The target is a thioesterase domain-containing protein from Alphaproteobacteria. Its binding site lies mostly on beta strands, with a small contribution from a loop, and the binder is a nanobody of 119 residues.

Target sequence: MTELSVTHPVVTRVAPAELGGPGAPLAEHCSAVAIAALREAVGAGFRMTSLALDVASHPLEDADVELTARIDKRARSIVFASVEARSGMRMVFSAQGLFSAASS

Starting nanobody: QVQLVESGGGLVQAGGSLRLSCTASGRTLSDYLMAWFRQAPGKEREFLATVSAFSGRPYYMDSVKGRFTISRDKGKNTVYLQMDSLKPEDTAVYYCTAFKPFNPDEEYWGQGTQVTVSS

Predicted structure:
């Protein structure tokens, strides 16, 4: 029997302008939003040490974008987390963060 | 359906080297993160290193940085851990794991391979 994750995703919403709209989402805006969402999901005590970001090329719709962040794996010294941003069924961006325990 | 198999463990003298490998069977895990952990007797399992399936960029914990090298083959179904300058405190069972970002239900662990470093 496969064990299911007990970690609940963190869901938030952002306006298209926060992602660089109108028009296609901008990576610099999406990265800032992704980092904030990942840090919120991971919590205190960890520092981000890497980020991978994939941004869609299609124009943003005039509607809020739903962000879902979740913990992929949590160990004592390391946390892997990811976030997806969606406008309806369309992916706007996705990101994966690696977080290591802060030394203090 | 997916099985990770570690190999390359064994007994080695301090200062020696070993190369561990971990191969996925059953299906391609090219978009999975793969990582090495270890667990010494009476201690918590600790993360050692990971490598991005996408960029090949490695990340190491300070305890092994400079001595261990993680890599992944072009097919991305095999990950390696080259361990150099081994110390007795590296004695542990070494595990590989693979998991898919944003899909934590798809997490796999190998059975582990014993590494013993004698002084």
């Amino acid at each position: 029997m496969t064990e299911l994750s007990v970690t609940h995703p963190v869901v938030t919403r952002v306006a298209p302008a926060e992602l660089g709209g109108p028009g296609a989402p901008l990576a610099e805006h999406c990265s800032a939003v992704a980092i904030a969402a990942l840090r919120e999901a991971v919590g205190a005590g960890f520092r981000m040490t890497s980020l991978a970001l994939d941004v869609a090329s299609h124009p943003l719709e005039d509607a809020d974008v739903e962000l879902t962040a979740r913990i992929d794996k949590r160990a004592r010294s390391i946390v892997f987390a990811s976030v997806e941003a969606r406008s309806g069924m369309r992916m706007v961006f996705s990101a994966q963060g690696l977080f290591s325990a802060a030394s203090s | 359906q997916v099985q990770l198999v570690e190999s390359g463990g064994g007994l080695v003298q301090a200062g020696g080297s070993l190369r561990l490998s971990c191969t996925a069977s059953g299906r391609t895990l090219s978009d999975y993160l793969m990582a090495w952990f270890r667990q010494a007797p009476g201690k918590e399992r600790e993360f050692l290193a990971t490598v991005s399936a996408f960029s090949g960029r490695p990340y190491y914990m300070d305890s092994v940085k400079g001595r261990f090298t993680i890599s992944r083959d072009k097919g991305k179904n095999t990950v390696y851990l080259q361990m150099d300058s081994l110390k007795p405190e590296d004695t542990a069972v070494y595990y590989c794991t693979a998991f898919k970002p944003f899909n934590p239900d798809e997490e796999y662990w190998g059975q582990g391979t014993q590494v013993t470093v004698s002084s």

Every structure and binding effect described here is inferred by computation, not observed in an experiment. Residues are numbered sequentially along each chain, without an antibody numbering scheme.

In the starting model, the nanobody's F47, T50 and Y59 cover a hydrophobic patch formed by target I78, F80 and L98, while CDR3 lies across a more polar surface that includes target R70, D72, K73 and S82. From the framework, F37 touches target K73 and A75, and E44 forms a salt bridge with target R76. All substitutions are in the nanobody. Each variant is built on and compared with the working design, the best so far, which is initially the starting sequence.

What does T50L/F102L do? T50 in CDR2 rests against target F80. F102 in CDR3 contacts target T68, R70, S82, V83 and E84, and its backbone hydrogen-bonds to target D72 and S82.

Prediction: Affinity is expected to fall, so the working design stays. The variant cannot be placed reliably on the target. Leucine may fit either site poorly, but the two effects cannot be separated.

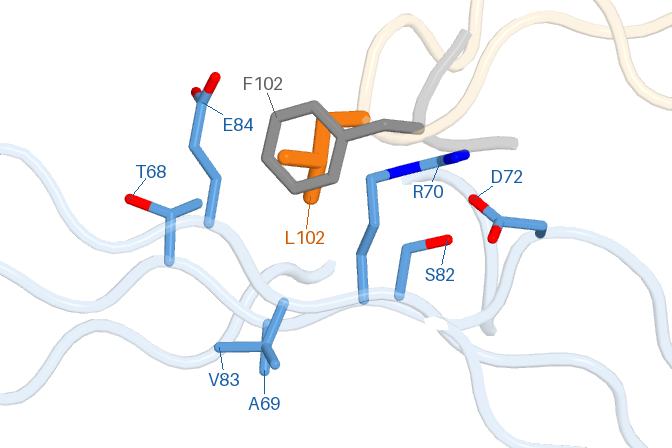
F102L beside target T68, R70, S82 and E84, with the old side chain gray, the new one orange and target residues blue. Dashes in these pictures mark polar contacts in a single prediction; the discussion ignores those that don't recur across predictions.

How does T50Y/D105P fare? T50 touches target F80, whereas D105 in CDR3 has no lasting contact with the target.

Prediction: It comes out far behind in the prediction and is dropped. No dependable binding arrangement emerges. Tyrosine could be too bulky beside target F80, and proline could distort CDR3.

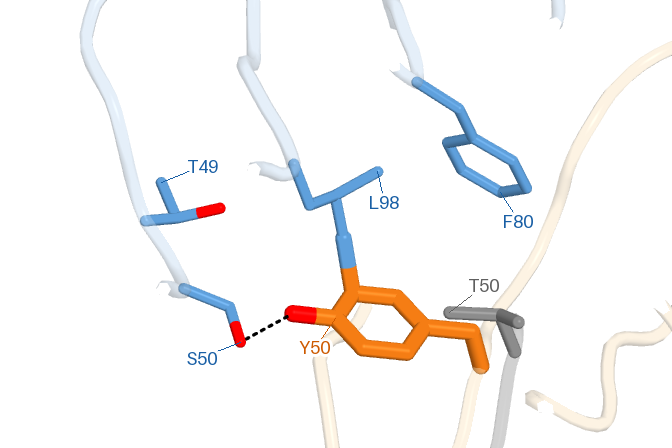
T50Y near target T49, F80 and L98.

What follows from F102D/E107Y? F102 lies across the target strands around R70 and S82, and E107 in CDR3 forms a salt bridge with target K73.

Prediction: Predicted affinity is much lower, and the pair is discarded. The new contacts are uncertain, but tyrosine cannot preserve the salt bridge, and aspartate might be repelled by target E84.

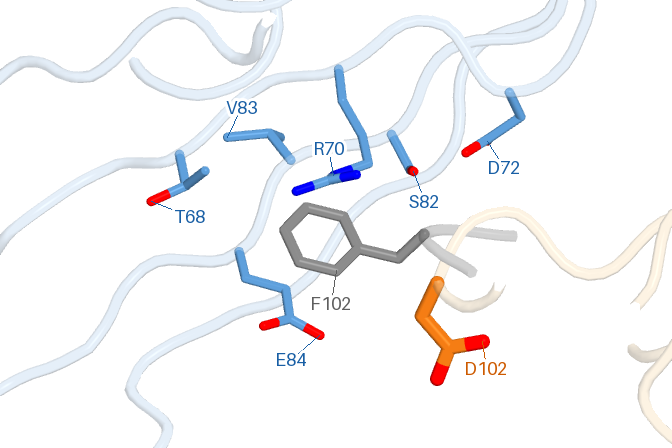
F102D overlaid on the earlier design's pose, with target R70, D72, S82 and E84.

How does P101Y/N103D affect binding? In CDR3, P101 sits against target Q96 and N103 only grazes target D72.

Prediction: The variant is predicted to bind more weakly and is not kept. Its position on the target is unresolved. Proline restricts the backbone, so replacing it may loosen the loop, while the new aspartate could repel target D72.

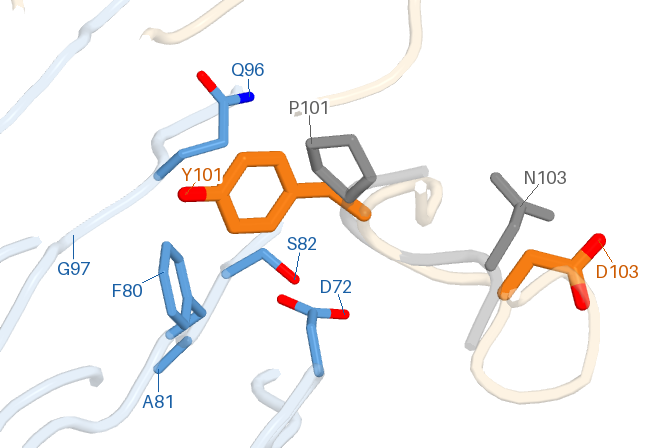
P101Y/N103D with target D72, F80, S82 and Q96.

What happens with P101R/F102W? These adjacent residues meet target Q96 and the surface around target S82, respectively.

Prediction: The pair is predicted to destabilize the complex, leaving the working design as it is. No trustworthy model of the contacts results. Two larger side chains in a row may be hard to accommodate against the strands.

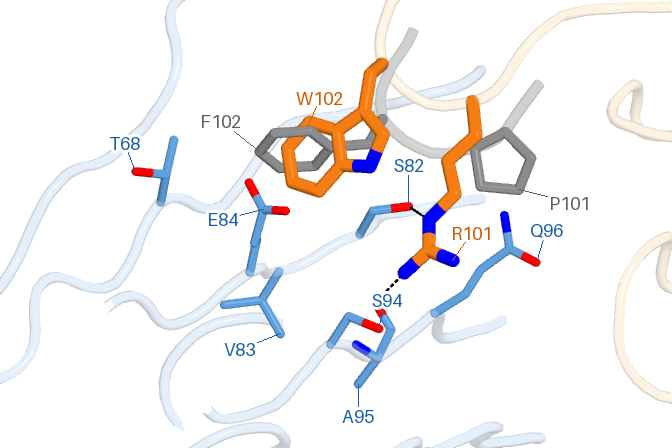
P101R/F102W with target T68, S82, E84 and Q96.

What is the effect of Y59R/P101A? Y59 in CDR2 lies against target T49, I78 and L98, and P101 touches target Q96.

Prediction: These substitutions are expected to reduce affinity sharply and are set aside. The bound geometry is unclear. A charged arginine is plausibly a poor partner for the hydrophobic patch, and alanine lacks proline's rigidity.

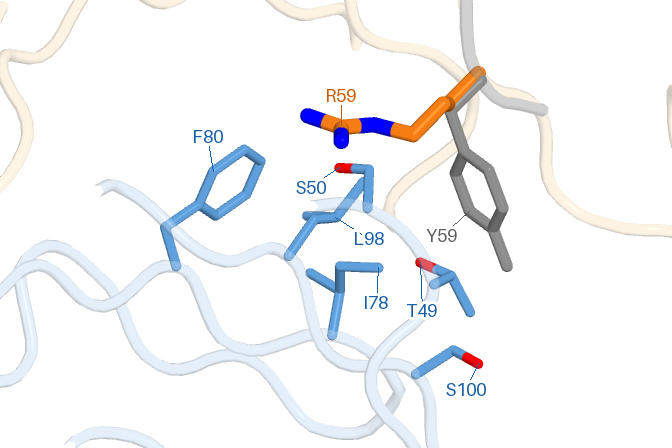
Y59R overlaid on the earlier design's pose, with target T49, I78 and L98.

Where does T97N/P101D land? T97, at the base of CDR3, brushes target K73, while P101 contacts target Q96.

Prediction: Far behind the working design in the prediction, with no reliable placement. Losing the proline may again matter, although a cost from asparagine at 97 cannot be excluded.

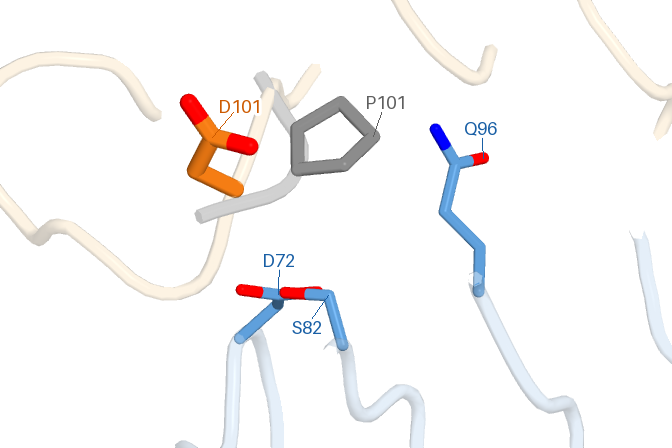
P101D overlaid on the earlier design's pose, with target D72, S82 and Q96.

What does F99T/P104A change? F99 in CDR3 nestles against target D72, K73 and F80. P104 makes only glancing contact with target S5, R70, I71 and D72.

Prediction: Much weaker binding is predicted, and neither substitution is retained. The model gives no firm contacts. Threonine is probably too short to cover the surface beneath the phenyl ring, and alanine may relax the loop.

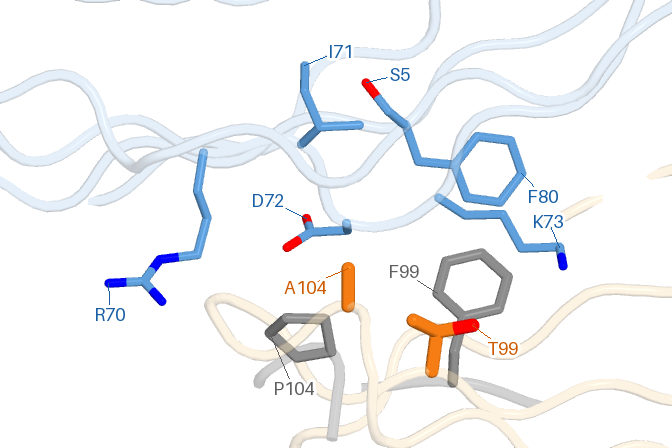
F99T/P104A with target R70, D72, K73 and F80.

And F99Y/P104I, at the same positions? F99 meets target D72, K73 and F80, and P104 skims the region around target R70.

Prediction: This pair is predicted to destabilize the complex greatly and is rejected, with no settled geometry. Keeping an aromatic ring at 99 is not sufficient here. The added hydroxyl may be poorly accommodated, or the loss of P104, shared with the previous variant, may be responsible.

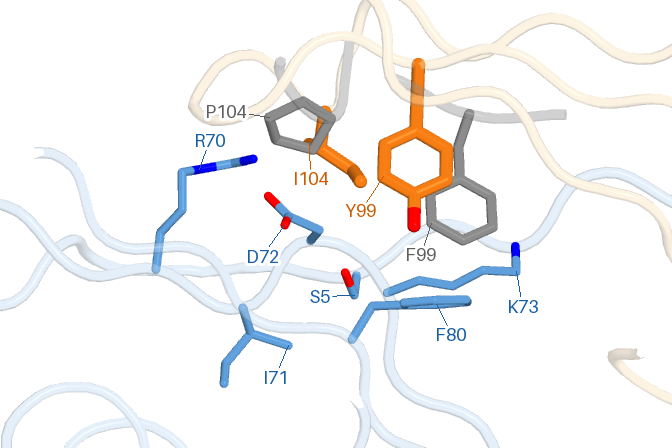
F99Y/P104I with target R70, D72, K73 and F80.

How does F99H/F102L compare? F99 contacts target D72, K73 and F80, while F102 covers the neighboring surface around target S82.

Prediction: Predicted affinity is far lower, so both phenylalanines stay. The new interface cannot be read with confidence. Both replacements are smaller and may give up packing without gaining anything in return.

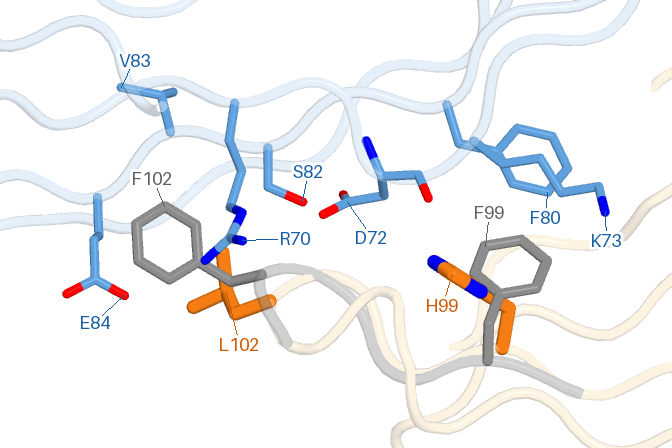
F99H/F102L with target R70, K73, F80 and S82.

What results from Y59R/D105Q? Y59 leans on target T49, I78 and L98, and D105 has no consistent partner on the target.

Prediction: The variant comes out behind in the prediction and is dropped, its placement uncertain. Both variants containing Y59R lose ground, which suggests that the patch prefers tyrosine, though neither isolates that substitution.

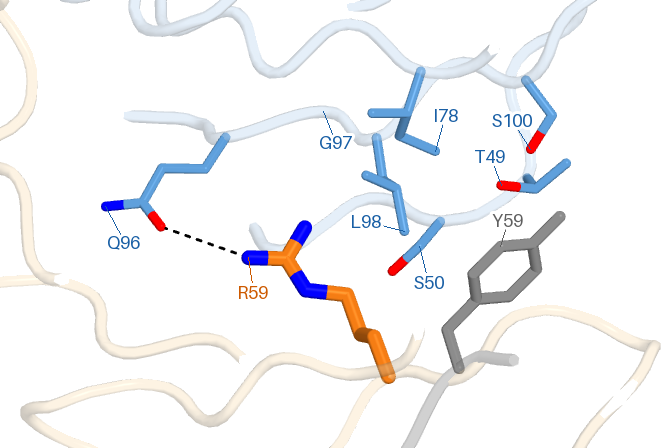
Y59R near target T49, I78 and L98.

What about F99L/F102W? F99 sits by target D72, K73 and F80, and F102 by target T68, R70 and S82 through E84.

Prediction: The pair is expected to reduce affinity and is not adopted. No clear binding mode is found. Leucine may cover too little at 99, while tryptophan may crowd the strands at 102.

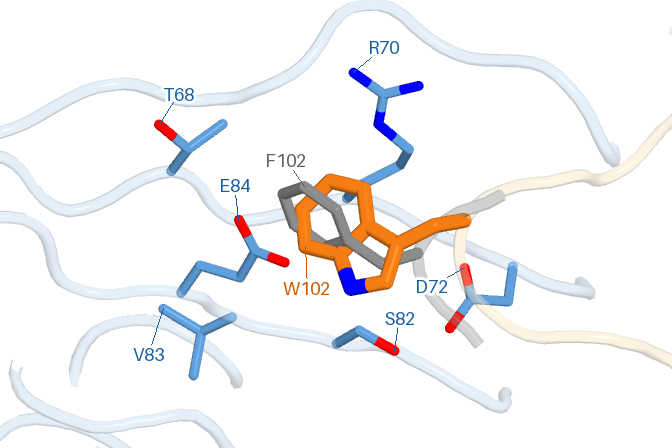
F102W with target T68, R70, S82 and E84.

How does T97S/F102Y turn out? T97 lightly touches target K73, and F102 lies over target R70, S82 and their neighbors.

Prediction: Although both changes are conservative, the variant is predicted to bind more weakly and is discarded. Its contacts are undetermined. As with tryptophan, extra bulk at 102 might disturb that residue's backbone hydrogen bonds.

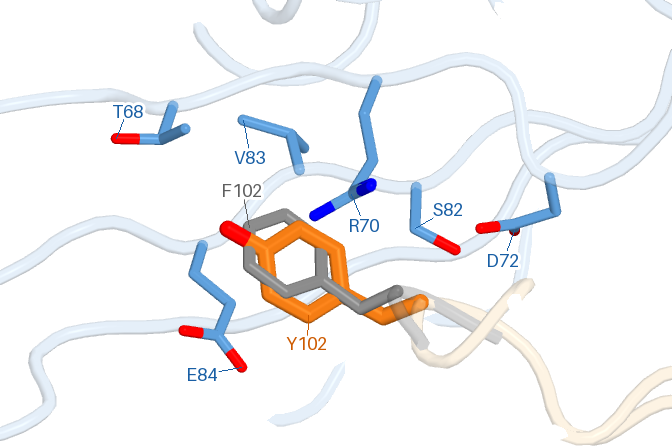
F102Y with target R70, D72, S82 and E84.

What does K100Y/P101L bring? K100 in CDR3 has only marginal contact with target D72, and P101 rests on target Q96.

Prediction: A large drop in predicted affinity leaves the working design unchanged. No credible complex emerges. Every replacement of P101 has accompanied a loss, consistent with a role in shaping the loop, but always alongside another substitution.

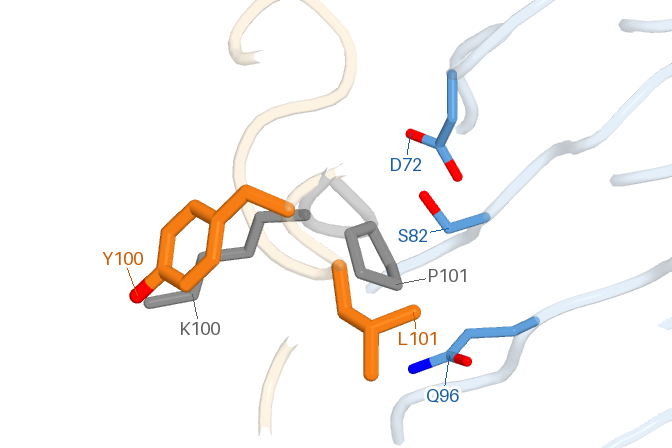
K100Y/P101L overlaid on the earlier design's pose, with target D72, S82 and Q96.

How does Y59L/F102Y perform? Y59 contacts target T49, I78 and L98, and F102 occupies the surface around target S82.

Prediction: It is predicted to destabilize the complex and is not carried forward. The variant has no well-defined position. Leucine keeps hydrophobic character at 59 but lacks a broad ring, and tyrosine at 102 could equally account for the loss.

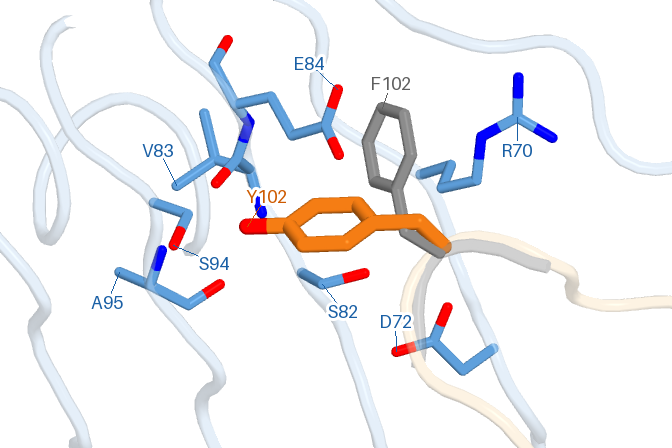
F102Y overlaid on the earlier design's pose, with target R70, S82 and E84.

What is expected of F99M/N103G? F99 presses against target D72, K73 and F80, while N103 just reaches target D72.

Prediction: The variant is predicted to bind far more weakly and is set aside, without a dependable structure. Flexible methionine may substitute poorly for a flat ring, and glycine may make CDR3 too mobile.

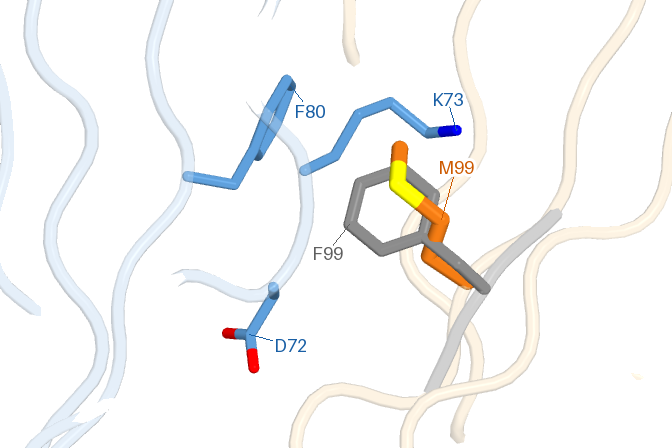
F99M overlaid on the earlier design's pose, with target D72, K73 and F80.

What happens with F54L/F99W? The nanobody's F54, in CDR2, has no stable target contact, and F99 meets target D72, K73 and F80.

Prediction: The pair is expected to enhance affinity, and this variant becomes the working design. W99 lies against target K73 and F80, the nanobody's L54 grazes target D54, and the unchanged T97 gains a hydrogen bond to target K73. The broad indole ring plausibly gives better coverage of the target's phenyl ring and the hydrocarbon part of its lysine. The contacts point toward W99, but its effect is not isolated from that of L54.

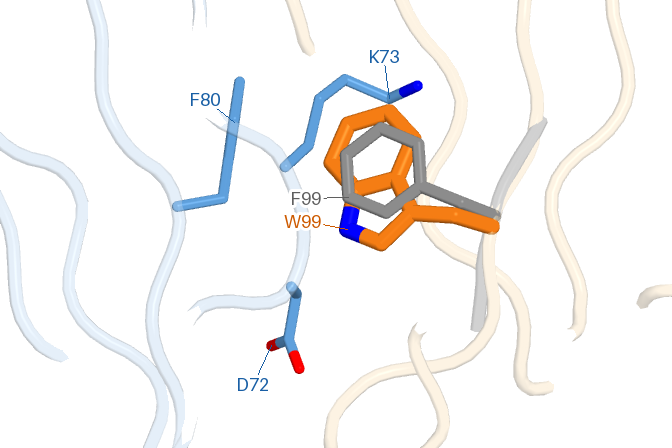
F99W with target D72, K73 and F80.

How does Y32F/F102N fare on this background? Y32 in CDR1 makes no lasting target contact. F102 touches target T68, R70, S82, V83 and E84, with backbone hydrogen bonds to target D72 and S82.

Prediction: Predicted affinity is higher, and both substitutions join the working design. N102 keeps the backbone hydrogen bonds and still contacts target R70 and E84. It adds hydrogen bonds to the backbone of target T68 and S82, and to the S82 side chain. Nearby, T97 now packs against target K73 and W99 against target D72, while F32 has no steady partner.

A small, neutral amide can donate and accept hydrogen bonds, which may suit this polar surface better than a phenyl ring does. Leucine offers no such bonds, and aspartate, though similar in shape, is charged and lacks the donor. This reading fits the earlier variants, but Y32F may also contribute.

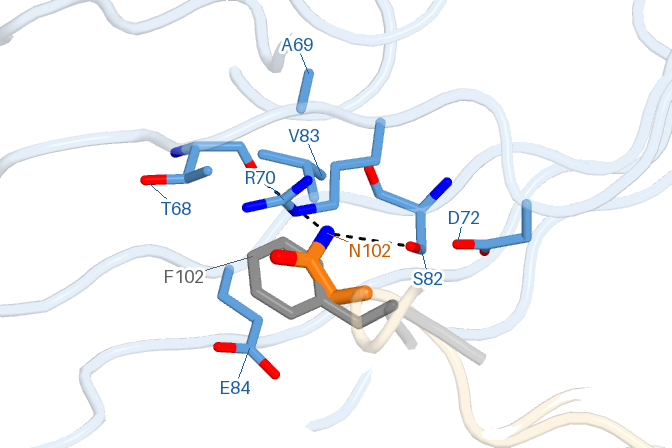
F102N with target T68, R70, D72, S82 and E84.

What does L54M/E107D do? The nanobody's L54 brushes target D54, and E107 forms a salt bridge with target K73.

Prediction: The variant comes out ahead in the prediction and becomes the working design. D107 keeps the salt bridge, and M54 has no persistent target contact. The shorter acid might hold the lysine with less loss of flexibility, but the contacts do not explain the gain or show which substitution causes it.

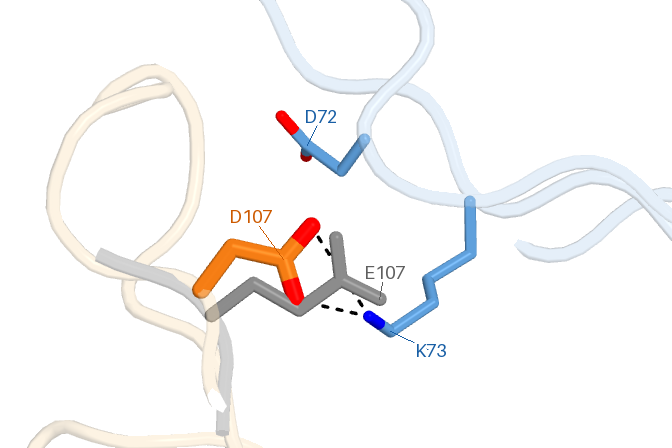
E107D with target D72 and K73.

The best design overall is this last one, carrying Y32F/F54M/F99W/F102N/E107D relative to the start. It is predicted to bind far more tightly than the starting nanobody, and its modelled interface is moderately confident.

Final nanobody: QVQLVESGGGLVQAGGSLRLSCTASGRTLSDFLMAWFRQAPGKEREFLATVSAMSGRPYYMDSVKGRFTISRDKGKNTVYLQMDSLKPEDTAVYYCTAWKPNNPDEDYWGQGTQVTVSS

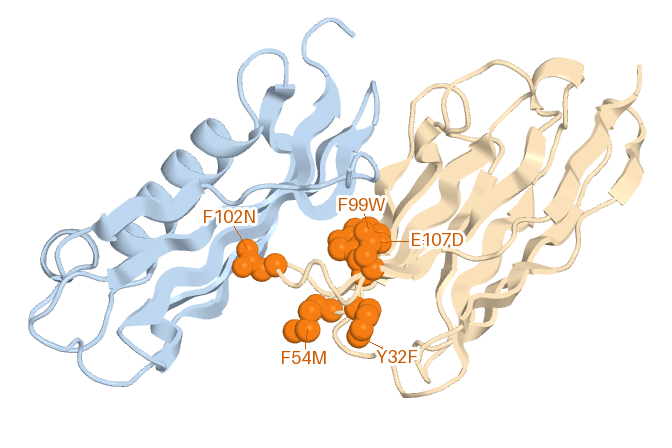
The whole final complex, with the target pale blue, the nanobody pale orange and the side chains that differ from the start as orange spheres.

Against this target, the predictions favor a binder that covers the hydrophobic patch and makes polar bonds beside it. The nanobody's F47, T50 and Y59 cover target I78, F80 and L98, with M61 next to target S77. The favored design keeps aromatic rings at 47 and 59 and a small side chain at 50, although position 47 is never varied. Target K73 is a focal point, engaged by a large aromatic at 99, a hydrogen-bonding threonine at 97, an acid at 107 and framework W109. At 102, the predictions favor a compact, neutral amide that hydrogen-bonds to the target strands, with prolines at 101 and 104 resting on target Q96 and R70.

The predictions argue against replacing those prolines, enlarging residue 50, putting arginine or leucine at 59, or removing the negative charge at 107. They also disfavor smaller side chains or tyrosine at 99, and leucine, aspartate or larger aromatics at 102. Since every variant changes two residues at once, each of these preferences remains an inference.